# Reading a minibinder's interface with a RelE/ParE family toxin

The target is a bacterial type II toxin-antitoxin system RelE/ParE family toxin.

Target sequence: MKIFKNKWFAKFAREKGILDTDLCETVKDAESGLIDADYGGGVIKQRIARPNEGKSGGFRSIVLYRAKEKAFFVYGFPKKDKDNIKTDEIRWFKKMAKSTFALSEEQLEQLITTGNFIPVEPNEND

Starting binder sequence: RSAAEEKEIERKDIQPDVAELRGLIAEFKVAVKKATSGFTRELAKRILEQFKVLLKSYLEDLKQ

Backbone model:
């Protein structure tokens, strides 16, 4: 499983104190079948698990997700800012997912090199 | 013109992926203008920027 965040989400995560380990746990939940909302088309909404935020103070993420393959964190927001993703907004993310999963490995590597996608790296590289 | 006709015209560009990305960029520029809430507008702006990133990278590959 390869996990990425786009440049905007990386900035959001830094500003909110969301760690790469938090993102890895979020994807592990999805891999175990614990998905907060599955909109289809590879688009899921996941609550970001954070030990120091408690259950009611968390953040939500939109993840472009293919089980056992790849996950891209592309948007995040505090729970208080948005209760529901609108139908048109879901359709927008589905278009993003289509274009993102259509990337060749070479194109993805170029976007990583330019800092436009950032690998999410747990301490598993040890 | 319908959305389907706009996508058909865009597919006649040099590369299908380029045509599709240009069409998506145009669609999301409209979405930013039509947004009725600050949250929706910011979301549309972020998606638009992401598609511009994808297009720029693809076009730079074609130039070599």
């Amino acid at each position: 499983m390869k996990i990425f965040k786009n440049k905007w989400f990386a900035k959001f995560a830094r500003e909110k104190g969301i760690l790469d380990t938090d993102l890895c746990e979020t994807v592990k939940d999805a891999e175990s079948g614990l998905i907060d909302a599955d909109y289809g088309g590879g688009v899921i909404k996941q609550r970001i698990a954070r030990p120091n935020e408690g259950k009611s103070g968390g953040f939500r993420s939109i993840v472009l997700y293919r089980a056992k393959e790849k996950a891209f964190f592309v948007y995040g927001f505090p729970k208080k800012d948005k209760d529901n993703i609108k139908t048109d907004e879901i359709r927008w993310f589905k278009k993003m997912a289509k274009s993102t999963f259509a990337l060749s490995e070479e194109q993805l590597e170029q976007l990583i090199t330019t800092g436009n996608f950032i690998p999410v790296e747990p301490n598993e590289n040890d | 013109r319908s959305a389907a006709e706009e996508k058909e015209i865009e597919r006649k560009d040099i590369q299908p992926d380029v045509a599709e990305l240009r069409g998506l960029i145009a669609e999301f520029k409209v979405a930013v203008k039509k947004a009725t809430s600050g949250f929706t507008r910011e979301l549309a702006k972020r998606i638009l920027e992401q598609f511009k990133v994808l297009l720029k990278s693809y076009l730079e590959d074609l130039k070599q």

All structures and outcomes here are computed predictions, and none has been measured.

## 1. D61E

Judge the binder's D61E variant: does predicted binding to the target drop?

Result: No, it holds steady. On the binder's second helix, D61 only grazes target Q107 and Q110, and the longer glutamate is just as marginal beside S104 and Q107. Binder Y58 gains a hydrogen bond to the backbone of target S99, without evident benefit. The starting design remains the incumbent, the best design so far.

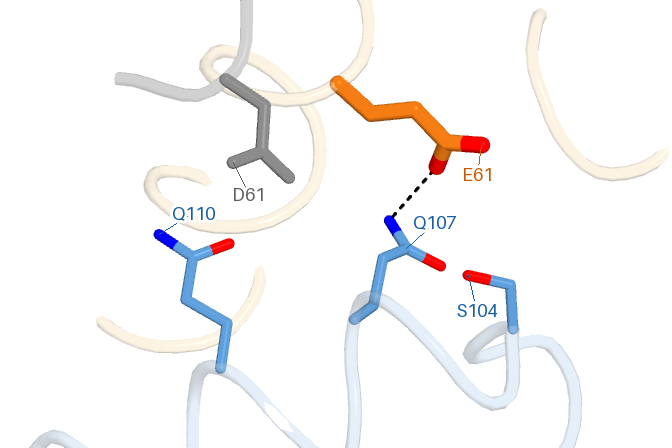
D61E beside target S104, Q107 and Q110, with the old side chain gray, the new one orange and target residues blue. Dashes in these pictures mark polar contacts in a single prediction; the discussion ignores those that don't recur across predictions.

## 2. F39H+I47F+S57Y

Would F39H+I47F+S57Y be preferred over the incumbent for engaging the target?

Result: No; neither is predicted to bind better. Binder position 39 trades packing against target Y75, F77 and K82 for a hydrogen bond to Y75, while F47 keeps isoleucine's target partners, W92, F93 and M96. The larger Y57 stays on target L111, reaches Q110 and hydrogen-bonds to T114. Elsewhere, binder Q50 loses its bond to target N6. Gains and losses may cancel, and the swaps are set aside.

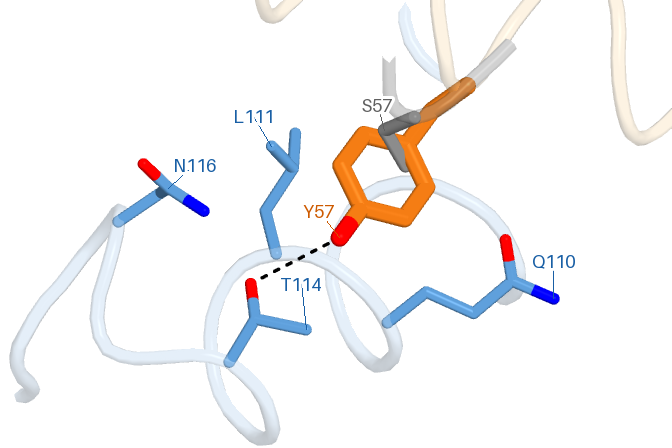
S57Y with target Q110, L111, T114 and N116.

## 3. L24Q

How does L24Q compare with the incumbent in predicted affinity?

Result: It matches the incumbent closely and is not kept. Leucine and glutamine both lie against target K95 from the binder's first helix. Lysine has a hydrocarbon stem and a charged tip, which may explain why it accepts either a greasy or a polar neighbor.

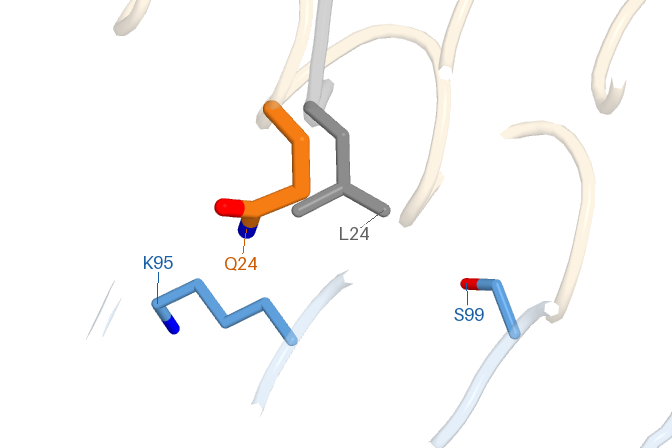
L24Q with target K95 and S99.

## 4. Q50R+F51M+Y58Q

Would Q50R+F51M+Y58Q leave the binder holding the target any differently?

Result: Yes, more weakly in the prediction, so the incumbent stays. Before the swaps, binder Q50 hydrogen-bonds to target N6 and touches M96, binder F51 rests on target K95, M96 and S99, and binder Y58 meets target Q107. The candidate cannot be placed reliably on the target, so its contacts are unknown. Losing aromatic surface may hurt, but no single swap can be blamed.

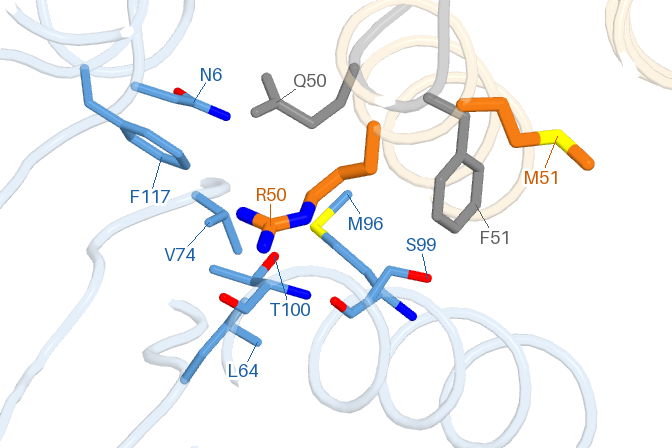
Q50R+F51M laid onto the incumbent's pose, near target N6, M96, S99 and F117.

## 5. F28V

Judge the F28V candidate: does modelled binding drop?

Result: No, it climbs sharply, and this candidate becomes the incumbent. Valine on the first helix touches target W92 as phenylalanine does, but the binder settles into a different position. Its E27 moves its salt bridge from target K95 to R91 and now leans on W92, while binder E20 picks up K95. Binder F39 loses contact with target Y75, and binder T40 loses its hydrogen bond to target E89.

A plausible reading is that phenylalanine is too bulky beside the large tryptophan ring, and valine lets the helices seat better.

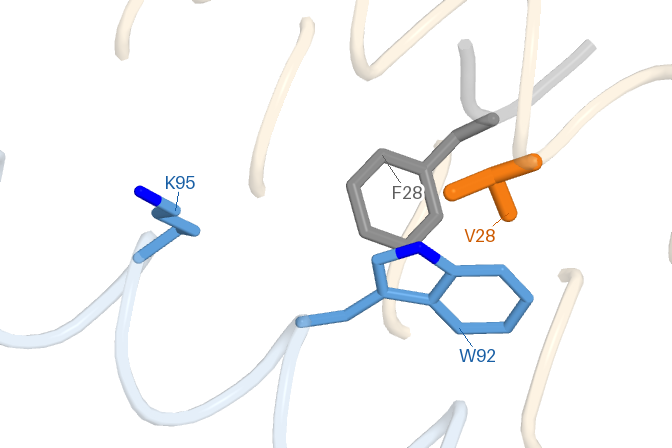
F28V with target W92 and K95.

## 6. L21H

Would L21H be preferred over the incumbent?

Result: No, the incumbent is predicted to bind better. Binder L21 only brushes target S99, whereas histidine hydrogen-bonds to it. However, the neighboring binder E20 loses its salt bridge to target K98. The new bond may be too little to repay that loss and the cost of drawing a polar ring out of water.

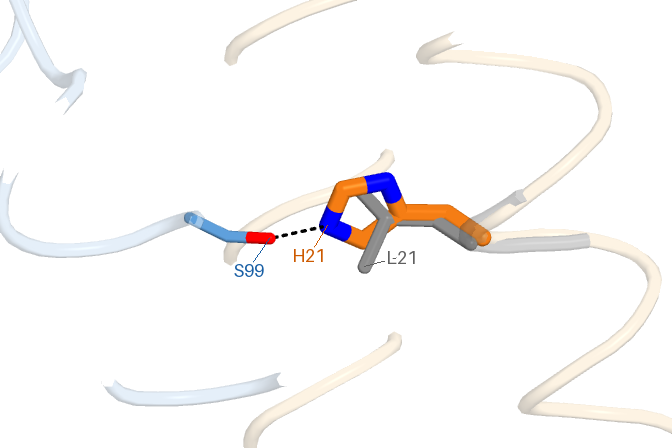
L21H with target S99.

## 7. R46H+Q50M+D61S

How does R46H+Q50M+D61S compare with the incumbent in computed affinity?

Result: It falls short. Binder R46 lies across target W8 and Y75, but the shorter histidine reaches only W8. Methionine at 50 packs against target N6, M96 and F117 while giving up glutamine's hydrogen bond to N6. Serine at 61 keeps the contact with target Q107. The losses at 46 and 50 are reasonable suspects, though neither swap is tested alone.

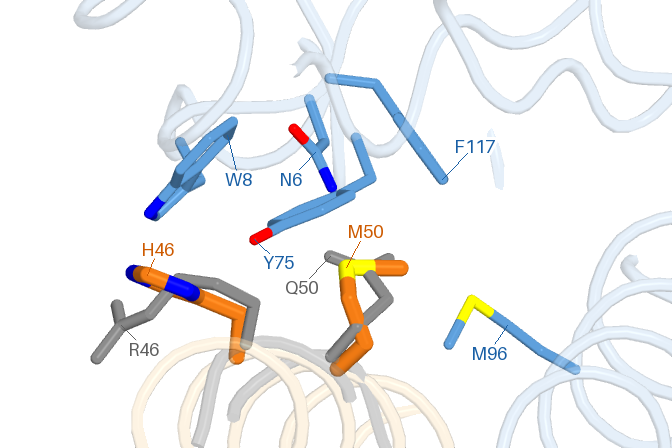
R46H+Q50M with target N6, W8, Y75, M96 and F117.

## 8. D13R+D17I+A44R

Would D13R+D17I+A44R change how tightly the binder is expected to hold the target?

Result: Yes, it is predicted to hold more tightly, and all three swaps join F28V in the incumbent. None of the replaced residues has a lasting target contact in the previous design. Now binder R13 hydrogen-bonds to target Q107 and the backbone of A102, while binder I17 skims target S99 and A102. On the second helix, R44 lies against target E89 and W92 and forms a salt bridge with E89. Binder Y58 also gains a bond to the A102 backbone.

Arginine's reach seems to put idle positions to work, although the credit belongs to the set as a whole.

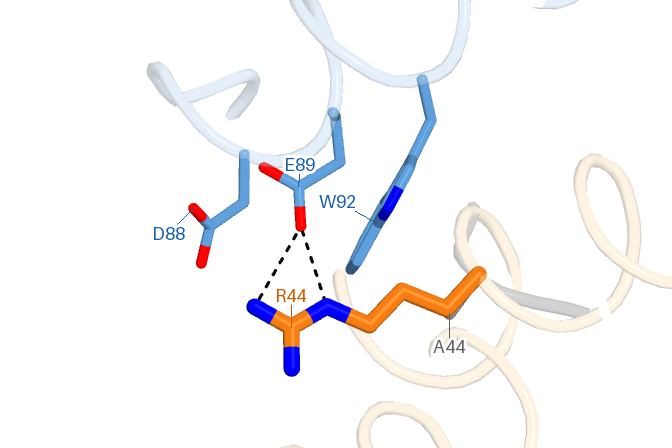
A44R with target D88, E89 and W92.

## 9. E20K+R46I+L54G

Judge E20K+R46I+L54G: does predicted binding drop?

Result: No, it holds steady, and the incumbent is unchanged. Binder E20's salt bridges to target K95 and K98 give way to a lysine close to the like charge of K95. Isoleucine at 46 keeps the packing against target W8 and Y75, and glycine at 54 gives up leucine's contact with target L103. Binder L21 gains contact with target S99, but the changes look costly overall, and the contacts do not explain the tie.

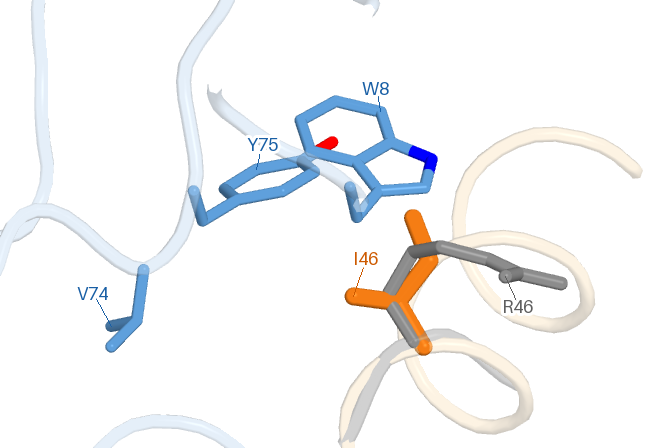
R46I with target W8, V74 and Y75.

## 10. Y58N

Would Y58N be preferred over the incumbent for engaging the target?

Result: No; neither is modelled as the better binder, so tyrosine stays. Binder Y58 hydrogen-bonds to the backbone of target S99, A102 and L103, and packs against those residues and Q107. Asparagine offers just a hydrogen bond to Q107. Despite the ring's extensive contacts, a small neutral amide appears to be enough here.

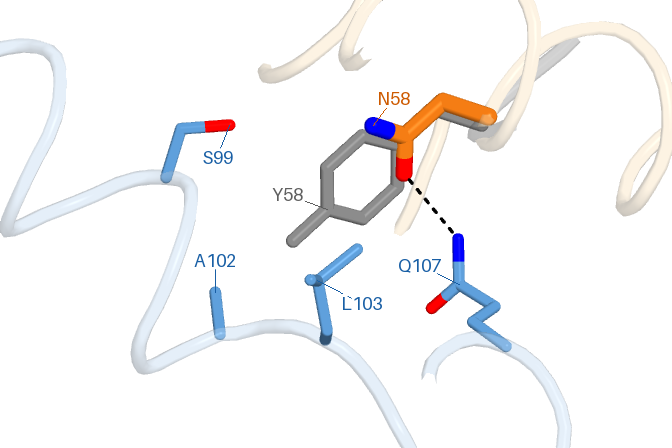
Y58N with target S99, A102, L103 and Q107.

## 11. L54I

How does L54I compare with the incumbent in expected affinity?

Result: It is a close match and is not carried forward. Leucine touches target L103, while isoleucine, which branches nearer the backbone, touches S99. With glycine also tolerated in candidate 9, binder position 54 seems undemanding.

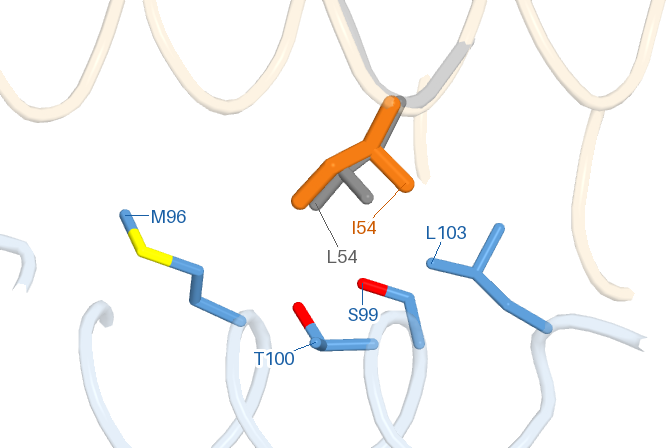
L54I with target M96, S99, T100 and L103.

## 12. V53I

Would V53I leave the binder binding any differently?

Result: No, essentially no differently in the prediction, and valine stays. Both side chains rest against target N116. The extra carbon finds no new partner, which probably explains why it adds nothing.

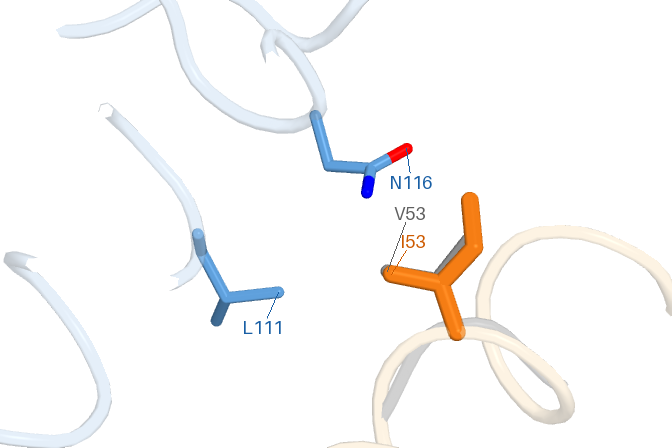
V53I with target L111 and N116.

## 13. Y58K

Judge the Y58K candidate: does computed binding drop?

Result: Yes, it drops steeply, and the incumbent stands. Like asparagine, lysine replaces tyrosine's contacts along target S99, A102 and L103 with a hydrogen bond to Q107. This time, binder R13 also loses its bonds to target A102 and Q107, and binder S57 loses its bond to Q107, though binder D61 gains one.

Since Y58N is tolerated, the missing ring cannot be the whole story. A long, positively charged side chain may instead unsettle R13 and the surrounding hydrogen bonds.

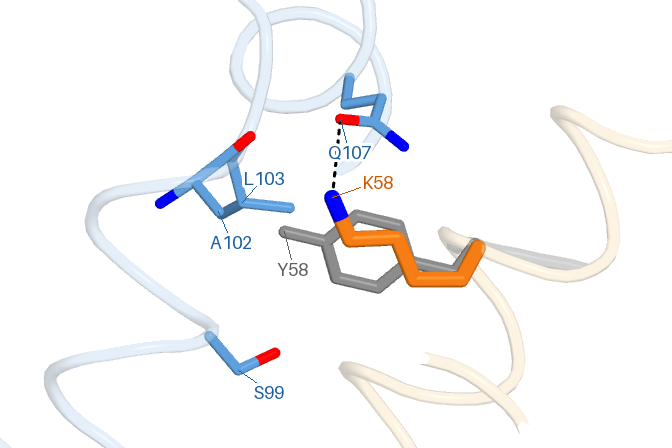
Y58K with target S99, A102, L103 and Q107.

## 14. S57N

Would S57N be preferred over the incumbent?

Result: No; neither is predicted to bind better, and serine stays. Binder S57 hydrogen-bonds to target Q107 and touches L111. Asparagine bonds to the Q107 backbone and still touches L111, so one small polar residue seems to stand in for another.

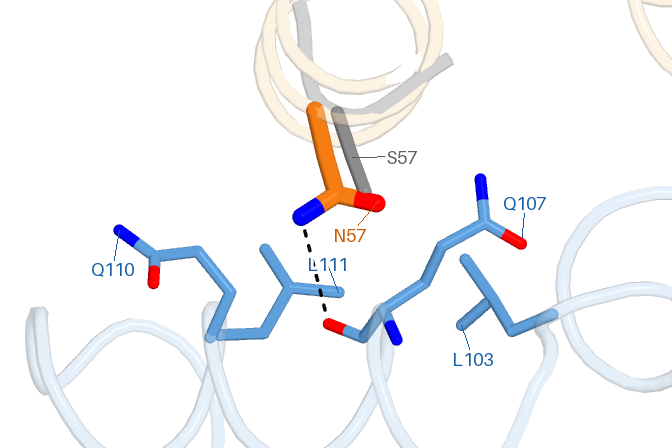
S57N with target L103, Q107, Q110 and L111.

## 15. L24F+F51Y+Y58E

How does L24F+F51Y+Y58E compare with the incumbent in modelled affinity?

Result: It falls far short. Phenylalanine at 24 keeps target K95 and adds W92. Tyrosine at 51 retains the packing against target W92, K95 and M96 and adds a hydrogen bond to the W92 backbone. Glutamate at 58 is left with only a bond to target Q107, while binder R13 and S57 lose theirs to that residue.

The resemblance to Y58K suggests that either charge at 58 disturbs this patch. Crowding near W92 from the other swaps could also contribute.

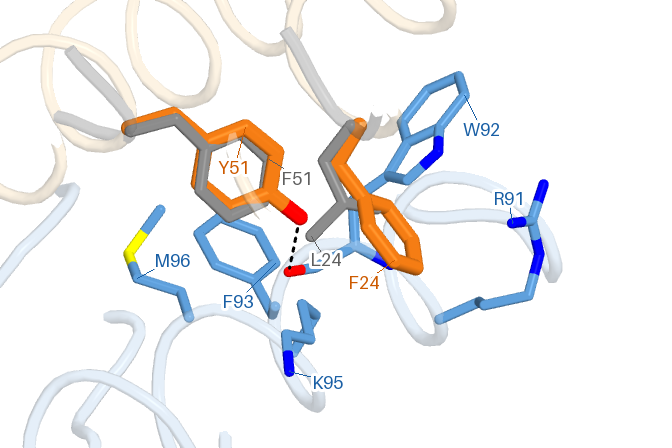
L24F+F51Y with target R91, W92, F93, K95 and M96.

## 16. L21F+E27K+V53E

Would L21F+E27K+V53E leave the binder holding the target any differently?

Result: Yes, it is predicted to hold far more weakly. Binder E27 forms a salt bridge with target R91 and both hydrogen-bonds to and leans on W92, whereas lysine finds no stable partner. Phenylalanine at 21 packs against target S99, and glutamate at 53 adds a hydrogen bond to target N116. Elsewhere, binder F51 loses target K95, and binder Y58 loses its bond to the A102 backbone.

Reversing the charge opposite R91 is a likely cause, but these swaps are only tested together.

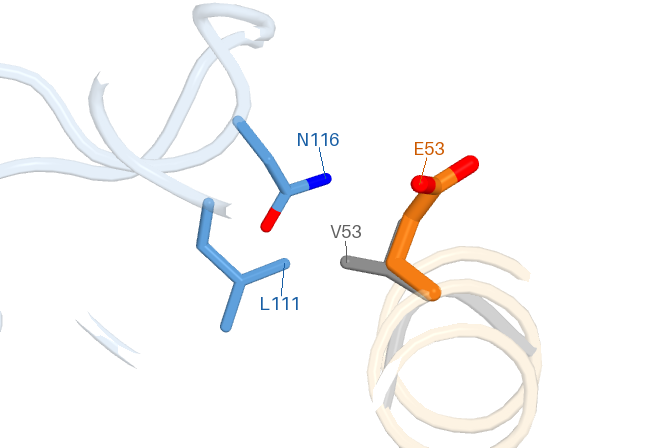
V53E with target L111 and N116.

## What the predictions favor

The best design is candidate 8, which carries D13R+D17I+F28V+A44R. It is predicted to bind far better than the start, and its interface is modelled with confidence.

Final binder sequence: RSAAEEKEIERKRIQPIVAELRGLIAEVKVAVKKATSGFTRELRKRILEQFKVLLKSYLEDLKQ

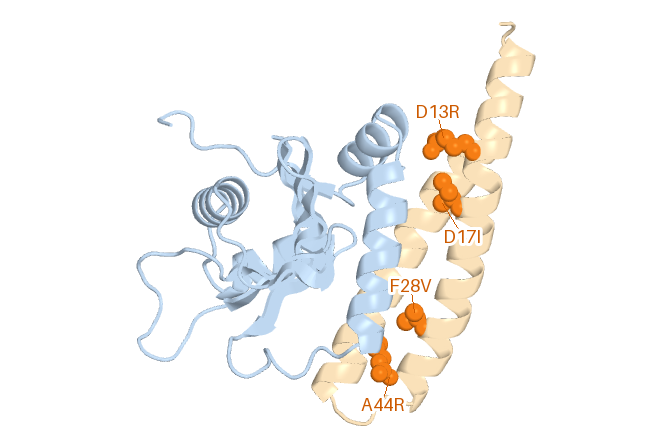
The final complex, with the target pale blue, the binder pale orange and the side chains of D13R+D17I+F28V+A44R as orange spheres.

The predictions favor a hydrophobic center, with binder L43, I47 and F51 covering the patch around target W92, F93 and M96. Beside W92, binder position 28 does much better with compact valine than with phenylalanine, the only gain traced to a single swap.

Around that center, the favored design pairs opposite charges: binder E27 with target R91, binder R44 with target E89, and binder E20 with target K95 and K98, though this last pairing appears dispensable. Binder Q50 supplies an amide for target N6, and either arginine or isoleucine at 46 covers target W8 and Y75. Near target A102 and Q107, the models favor binder R13, introduced together with I17 and R44, alongside neutral hydrogen-bonding residues: serine or asparagine at 57, and tyrosine or asparagine at 58.

The predictions argue against lysine at binder position 58 and histidine at 21. Less certainly, because the evidence comes from combined swaps, they also disfavor glutamate at 58, lysine at 27 and replacing Q50. Throughout, a new contact has to be weighed against what neighboring residues lose.